# Designing a nanobody against a DUF86 domain-containing protein

The site on this bacterial DUF86 domain-containing protein poses a mixed chemical problem. Its largely helical surface sets aliphatic and aromatic side chains among acidic and basic ones, so a binder has to cover nonpolar groups without stranding charges away from water or a partner. All structures and binding effects described here are computed predictions, not experimental measurements.

Target sequence: MLNKELIKNKLAFIHNDLKMLSLYENCSFQDIVSDFFKHTVVERIIERIINDALDINQHIISEVREEEPPQDYKETFLALAKLEILPKNFSETIAQSVGLRNALVHNYRNLDEKRFYNSIKDCLKDYGKYCELILQYIKKQNGKSYNR

Starting nanobody (VHH) sequence: EVQLVESGGGLVQPGGSLRLSCAASGRTFSLLDMAWYRQAPGKGRELVAGITPNVIAVYADSVKGRFTISRDNAKNTLYLQMNSLRPEDTAVYYCAAPDPRISTGGKSGAEAWRYWGQGTLVTVSS

Numbering runs sequentially along each chain and follows no antibody scheme. Each trial alters the parent sequence, meaning the best binder design so far, and is compared with it.

## Trial 1: asparagine in place of Pro98

Pro98 lies in the binder's CDR3 loop. Its contacts are unknown because the starting design cannot be placed reliably on the target. With asparagine here, predicted binding improves, and the substitution is kept.

Asn98 only grazes target Lys38, which hardly explains the gain. Removing proline's backbone constraint may let the loop take a more suitable shape.

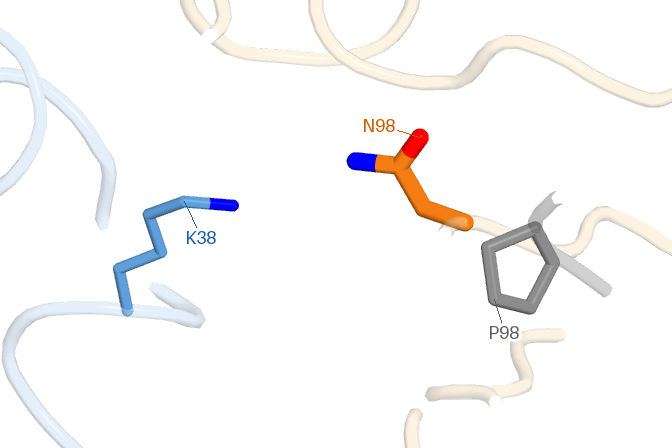
Asparagine (orange) in place of Pro98 (gray), with target Lys38 (blue). Only one of the repeated predictions is pictured each time, with dashes for its possible hydrogen bonds; some don't hold up in repeat predictions, and the text doesn't count them.

## Trial 2: phenylalanine in place of Thr52

Thr52, in CDR2, rests against target Val41. Introducing phenylalanine sharply decreases predicted affinity, so threonine stays.

The variant has no dependable modelled position on the target. The large ring may be hard to accommodate in this parent sequence, but there are no contacts to confirm that.

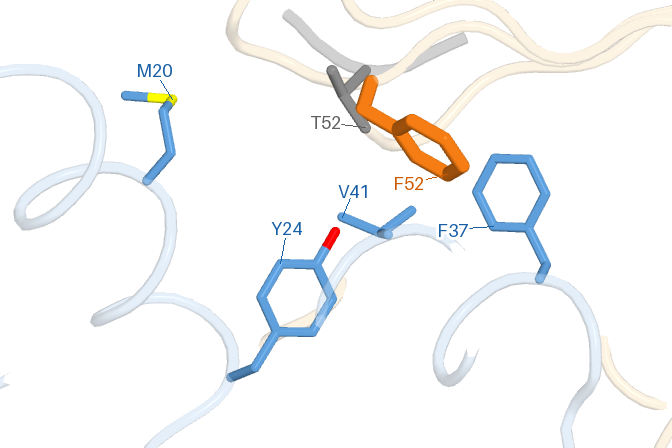
Phenylalanine in place of Thr52, with target Met20, Tyr24, Phe37 and Val41.

## Trial 3: isoleucine in place of Thr52

Isoleucine keeps the branching of Thr52, beside target Val41, but is larger and has no hydroxyl. Predicted binding moves downward, and the substitution is dropped.

Ile52 touches target Phe37 and Ile45 as well as Val41. This wider nonpolar contact does not account for the decline.

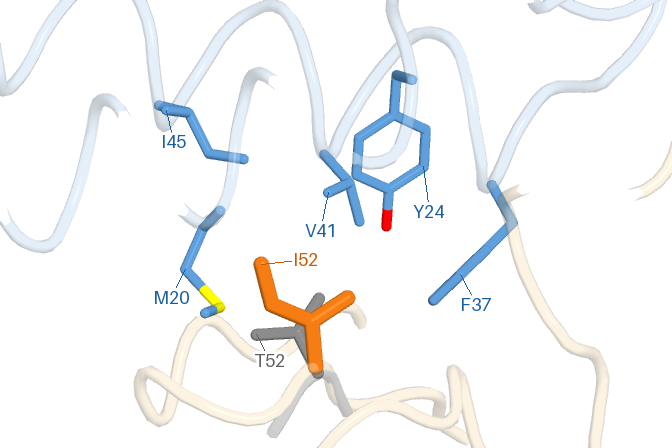
Isoleucine in place of Thr52, with target Met20, Tyr24, Phe37, Val41 and Ile45.

## Trial 4: serine in place of Asp33

Asp33, in CDR1, hydrogen-bonds to target Tyr24 and lies against Phe37. With serine, predicted binding holds roughly steady, and the parent sequence stands.

Ser33 keeps only the Phe37 contact. In CDR3, Pro100 leaves target Tyr24, and Ser103 and Thr104 lose hydrogen bonds to target Asp31. A new bond from Thr104 to target Lys38 may partly compensate.

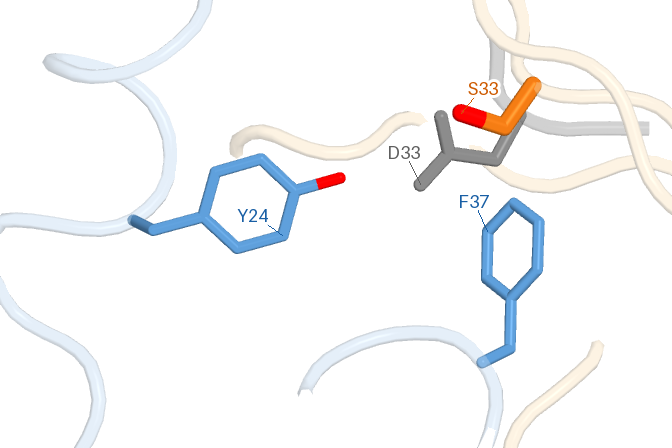
Serine in place of Asp33, with target Tyr24 and Phe37.

## Trial 5: glutamate in place of Asp33, leucine in place of Pro53

Asp33 meets target Tyr24 and Phe37, while Pro53, in CDR2, touches target Met20. Introducing glutamate and leucine increases predicted affinity, and both are carried forward.

Glu33 retains aspartate's contacts, presses against Tyr24 and forms a salt bridge with target Lys38. Leu53 stays on Met20. Glutamate's extra methylene probably brings its charge within reach of the lysine, and leucine suits a nonpolar neighbor, but neither substitution can be credited alone.

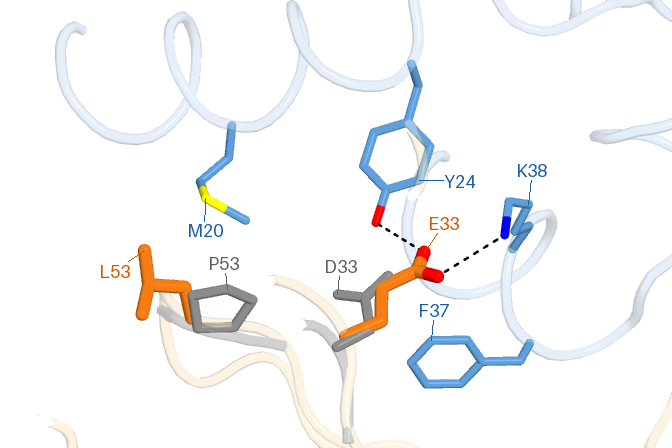
Glutamate in place of Asp33 and leucine in place of Pro53, with target Met20, Tyr24, Phe37 and Lys38.

## Trial 6: proline in place of Gly50

Gly50, in CDR2, makes only faint contact with target Phe37. With proline, the predicted change in binding is steeply downward, and glycine remains.

No reliable complex emerges. Proline adds bulk and restricts the backbone, and either could disturb a position suited to glycine.

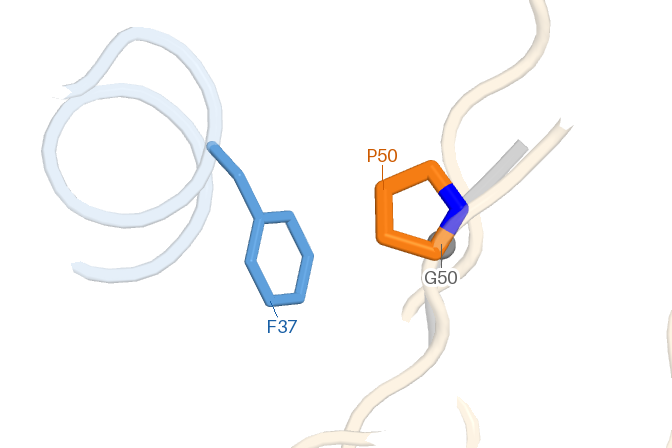
Proline in place of Gly50, with target Phe37.

## Trial 7: phenylalanine in place of Thr52

Thr52 now touches target Met20 and Val41. With phenylalanine, predicted binding improves, and this variant becomes the parent sequence.

The ring spans target Met20, Leu23, Tyr24, Val41 and Ile45, a patch well suited to an aromatic group. Binder Val55 takes over from Asn54 against Met20, while Ile56 leaves target Arg48 and Pro100 leaves target Leu23. Only Glu33 and Leu53 distinguish this variant from that of trial 2, so one or both presumably help the ring fit.

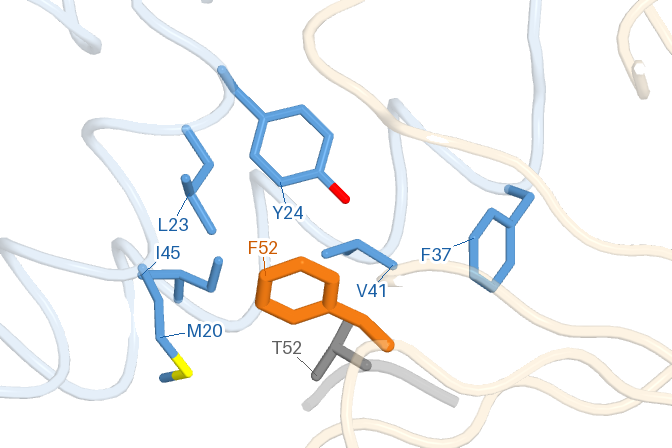
Phenylalanine in place of Thr52, with target Met20, Leu23, Tyr24, Phe37, Val41 and Ile45.

## Trial 8: leucine in place of Ile56, asparagine in place of Gly106

Ile56, in CDR2, lies against target Val41, Arg44 and Ile45. The backbone of Gly106, in CDR3, hydrogen-bonds to target Asp31. Introducing the pair greatly decreases predicted affinity, and neither is kept.

Leu56 contacts target Ile45 and Arg48, Asn106 touches target Gln30, and binder positions 105 and 106 both lose their backbone bonds to Asp31. Shifted packing, a reshaped glycine-rich loop, or both could be responsible.

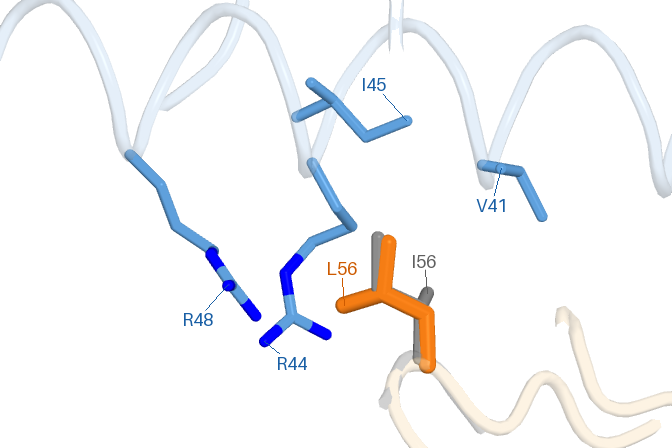
Leucine in place of Ile56, with target Val41, Arg44, Ile45 and Arg48.

## Trial 9: tyrosine in place of Glu33

Glu33 touches target Tyr24 and Phe37, hydrogen-bonds to the former and pairs its charge with Lys38. Tyrosine sends predicted binding far downward, so glutamate is retained.

Tyr33 reaches the same residues and still bonds to Tyr24, but the salt bridge is gone. Binder Phe52 loses Tyr24, and Gly109 loses its backbone bond to target Asp35, although Gly106 gains one to target Ser34. Since uncharged serine is tolerated in trial 4, the ring's bulk may matter alongside the lost charge.

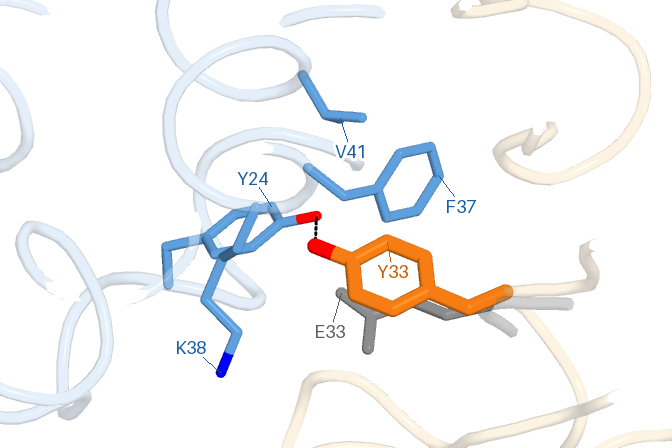
Tyrosine in place of Glu33, with target Tyr24, Phe37, Lys38 and Val41.

## Trial 10: valine in place of Phe52, isoleucine in place of Val58

Phe52 covers target Met20, Leu23, Tyr24, Val41 and Ile45. Val58, also in CDR2, meets target Phe36, Phe37 and Thr40. With both substitutions, predicted binding stays about level, and the parent sequence is unchanged.

Val52 touches target Met20, Phe37 and Val41, and Ile58 touches Phe37, Thr40 and Val41. Binder Ile56 gains target Met20 and Arg48, and Pro100 regains target Leu23. This repacking may offset the missing ring.

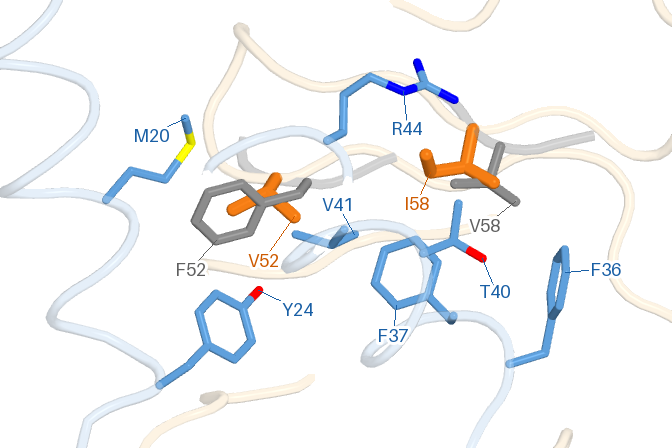
Valine in place of Phe52 and isoleucine in place of Val58, with target Met20, Tyr24, Phe36, Phe37, Thr40, Val41 and Arg44.

## Trial 11: tyrosine in place of Phe52, proline in place of Ile56

Phe52 and Ile56 both rest on the nonpolar patch around target Val41 and Ile45. Introducing tyrosine and proline markedly decreases predicted affinity, and both are discarded.

The binder's placement becomes uncertain. A hydroxyl could be costly to bury here, and proline could distort CDR2, but their effects cannot be separated.

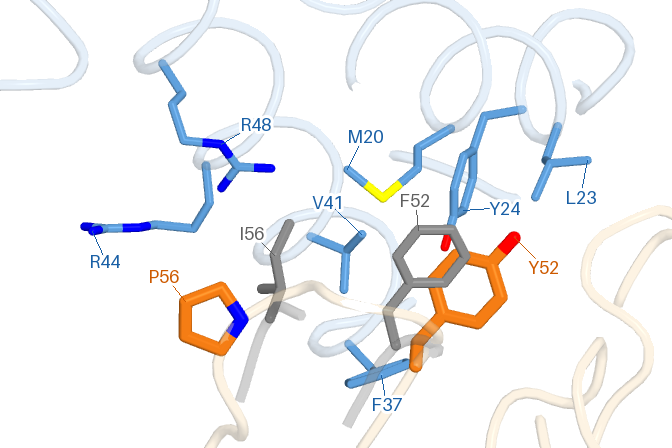
Tyrosine in place of Phe52 and proline in place of Ile56, with target Met20, Leu23, Tyr24, Phe37, Val41, Arg44 and Arg48.

## Trial 12: valine in place of Ile56

Ile56 reaches target Val41, Arg44 and Ile45, and valine is one carbon smaller. The direction of predicted binding is downward, so isoleucine stays.

Val56 merely brushes Arg44, and binder Leu32 loses target Leu23. Valine seems too short for this spot. Leucine also misses Val41 in trial 8, suggesting that shape matters as well as size.

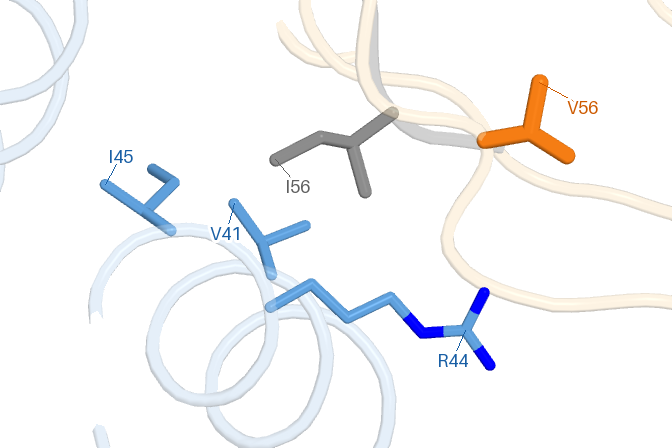
Valine in place of Ile56, with target Val41, Arg44 and Ile45.

## Trial 13: proline in place of Val58, asparagine in place of Thr104

Val58 sits against target Phe36, Phe37 and Thr40. Thr104, in CDR3, hydrogen-bonds to target Asp31 through both backbone and side chain. With these substitutions, predicted binding weakens greatly, and neither is adopted.

Pro58 trades target Phe37 for Arg44. Asn104 still touches Asp31 but bonds to target Asp35 instead. Nearby contacts shift too: binder Phe52 moves from target Ile45 to Phe37, and Val55 replaces Ile56 against target Val41. Either the rearranged CDR2 or the lost Asp31 bonds could explain the drop.

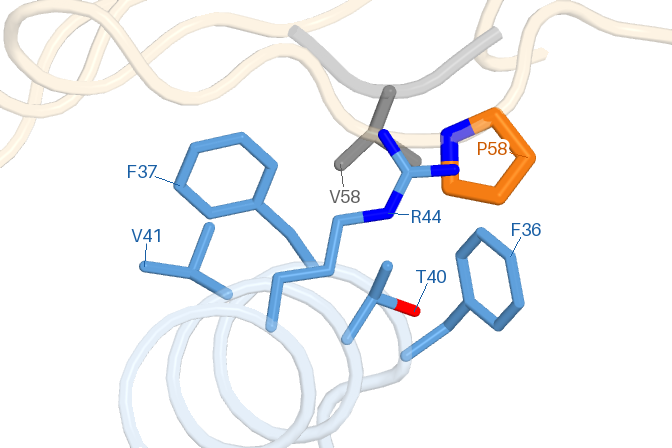
Proline in place of Val58, with target Phe36, Phe37, Thr40, Val41 and Arg44.

## Trial 14: asparagine in place of Gly50

Gly50 has no side chain and just skims target Phe37. Introducing asparagine strongly decreases predicted affinity, and the parent sequence stands.

The variant cannot be positioned with confidence. Asparagine lacks proline's ring, so limited room may be the problem the two share.

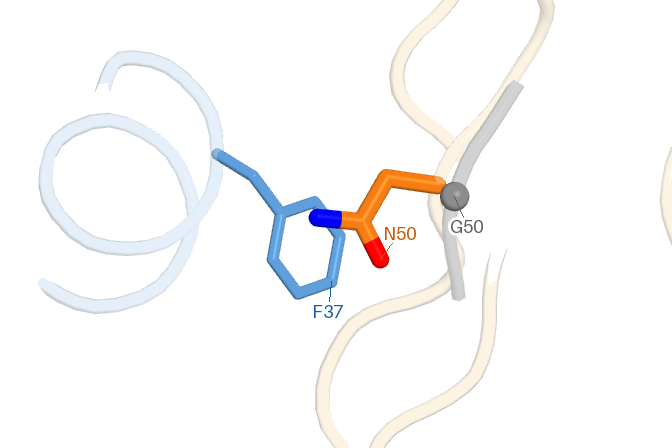
Asparagine in place of Gly50, overlaid on the parent sequence's pose, with target Phe37.

## Trial 15: glutamine in place of Gly50

Glutamine puts a longer amide side chain where Gly50 lightly meets target Phe37. Predicted binding turns sharply downward, and glycine is kept.

Again there is no trustworthy complex to inspect. All the replacements tried here are consistent with a need for glycine's small size or backbone freedom.

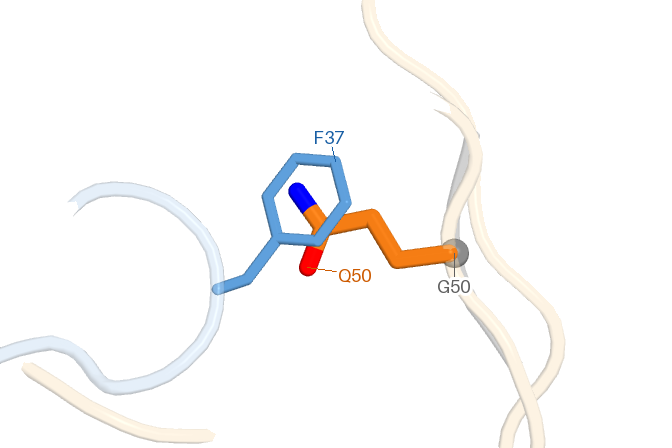
Glutamine in place of Gly50, overlaid on the parent sequence's pose, with target Phe37.

## The final design

The best design comes from trial 7 and carries glutamate in place of Asp33, phenylalanine in place of Thr52, leucine in place of Pro53 and asparagine in place of Pro98. Its predicted binding is far better than the starting design's, and its interface is modelled with confidence.

Final sequence: EVQLVESGGGLVQPGGSLRLSCAASGRTFSLLEMAWYRQAPGKGRELVAGIFLNVIAVYADSVKGRFTISRDNAKNTLYLQMNSLRPEDTAVYYCAANDPRISTGGKSGAEAWRYWGQGTLVTVSS

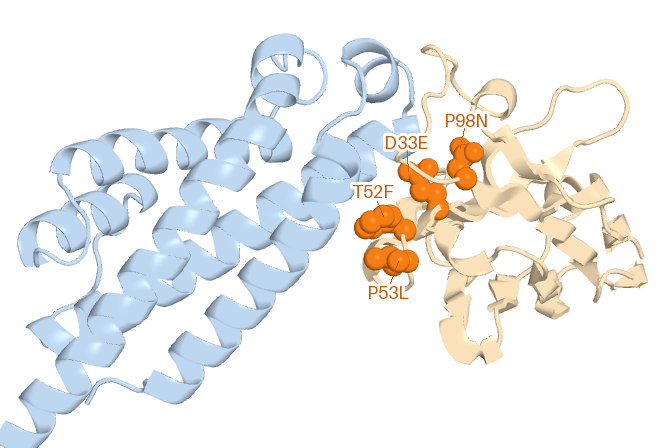
The whole final complex, with the target pale blue, the binder pale orange and side chains that differ from the start as orange spheres.

## What this target wants from a binder

The predictions favor nonpolar CDR2 side chains over the target's helices: Phe52 across Met20, Leu23, Tyr24, Val41 and Ile45; Leu53 on Met20; Ile56 against Val41, Arg44 and Ile45; and Val58 against Phe36, Phe37 and Thr40. Position 52 depends on its neighbors, since phenylalanine helps only after Glu33 and Leu53 arrive, and valine does about as well when paired with Ile58.

For the polar groups, they favor glutamate at binder position 33, reaching target Tyr24 and Lys38, and a CDR3 whose Ser103 to Gly106 stretch hydrogen-bonds to target Asp31. Asparagine is preferred to proline at position 98, despite making little contact.

They argue against replacing binder Gly50, shortening Ile56 or putting tyrosine at position 33. Paired substitutions also suggest, less certainly, avoiding proline at positions 56 and 58 and changes that disturb CDR2 packing and the bonds to target Asp31 together.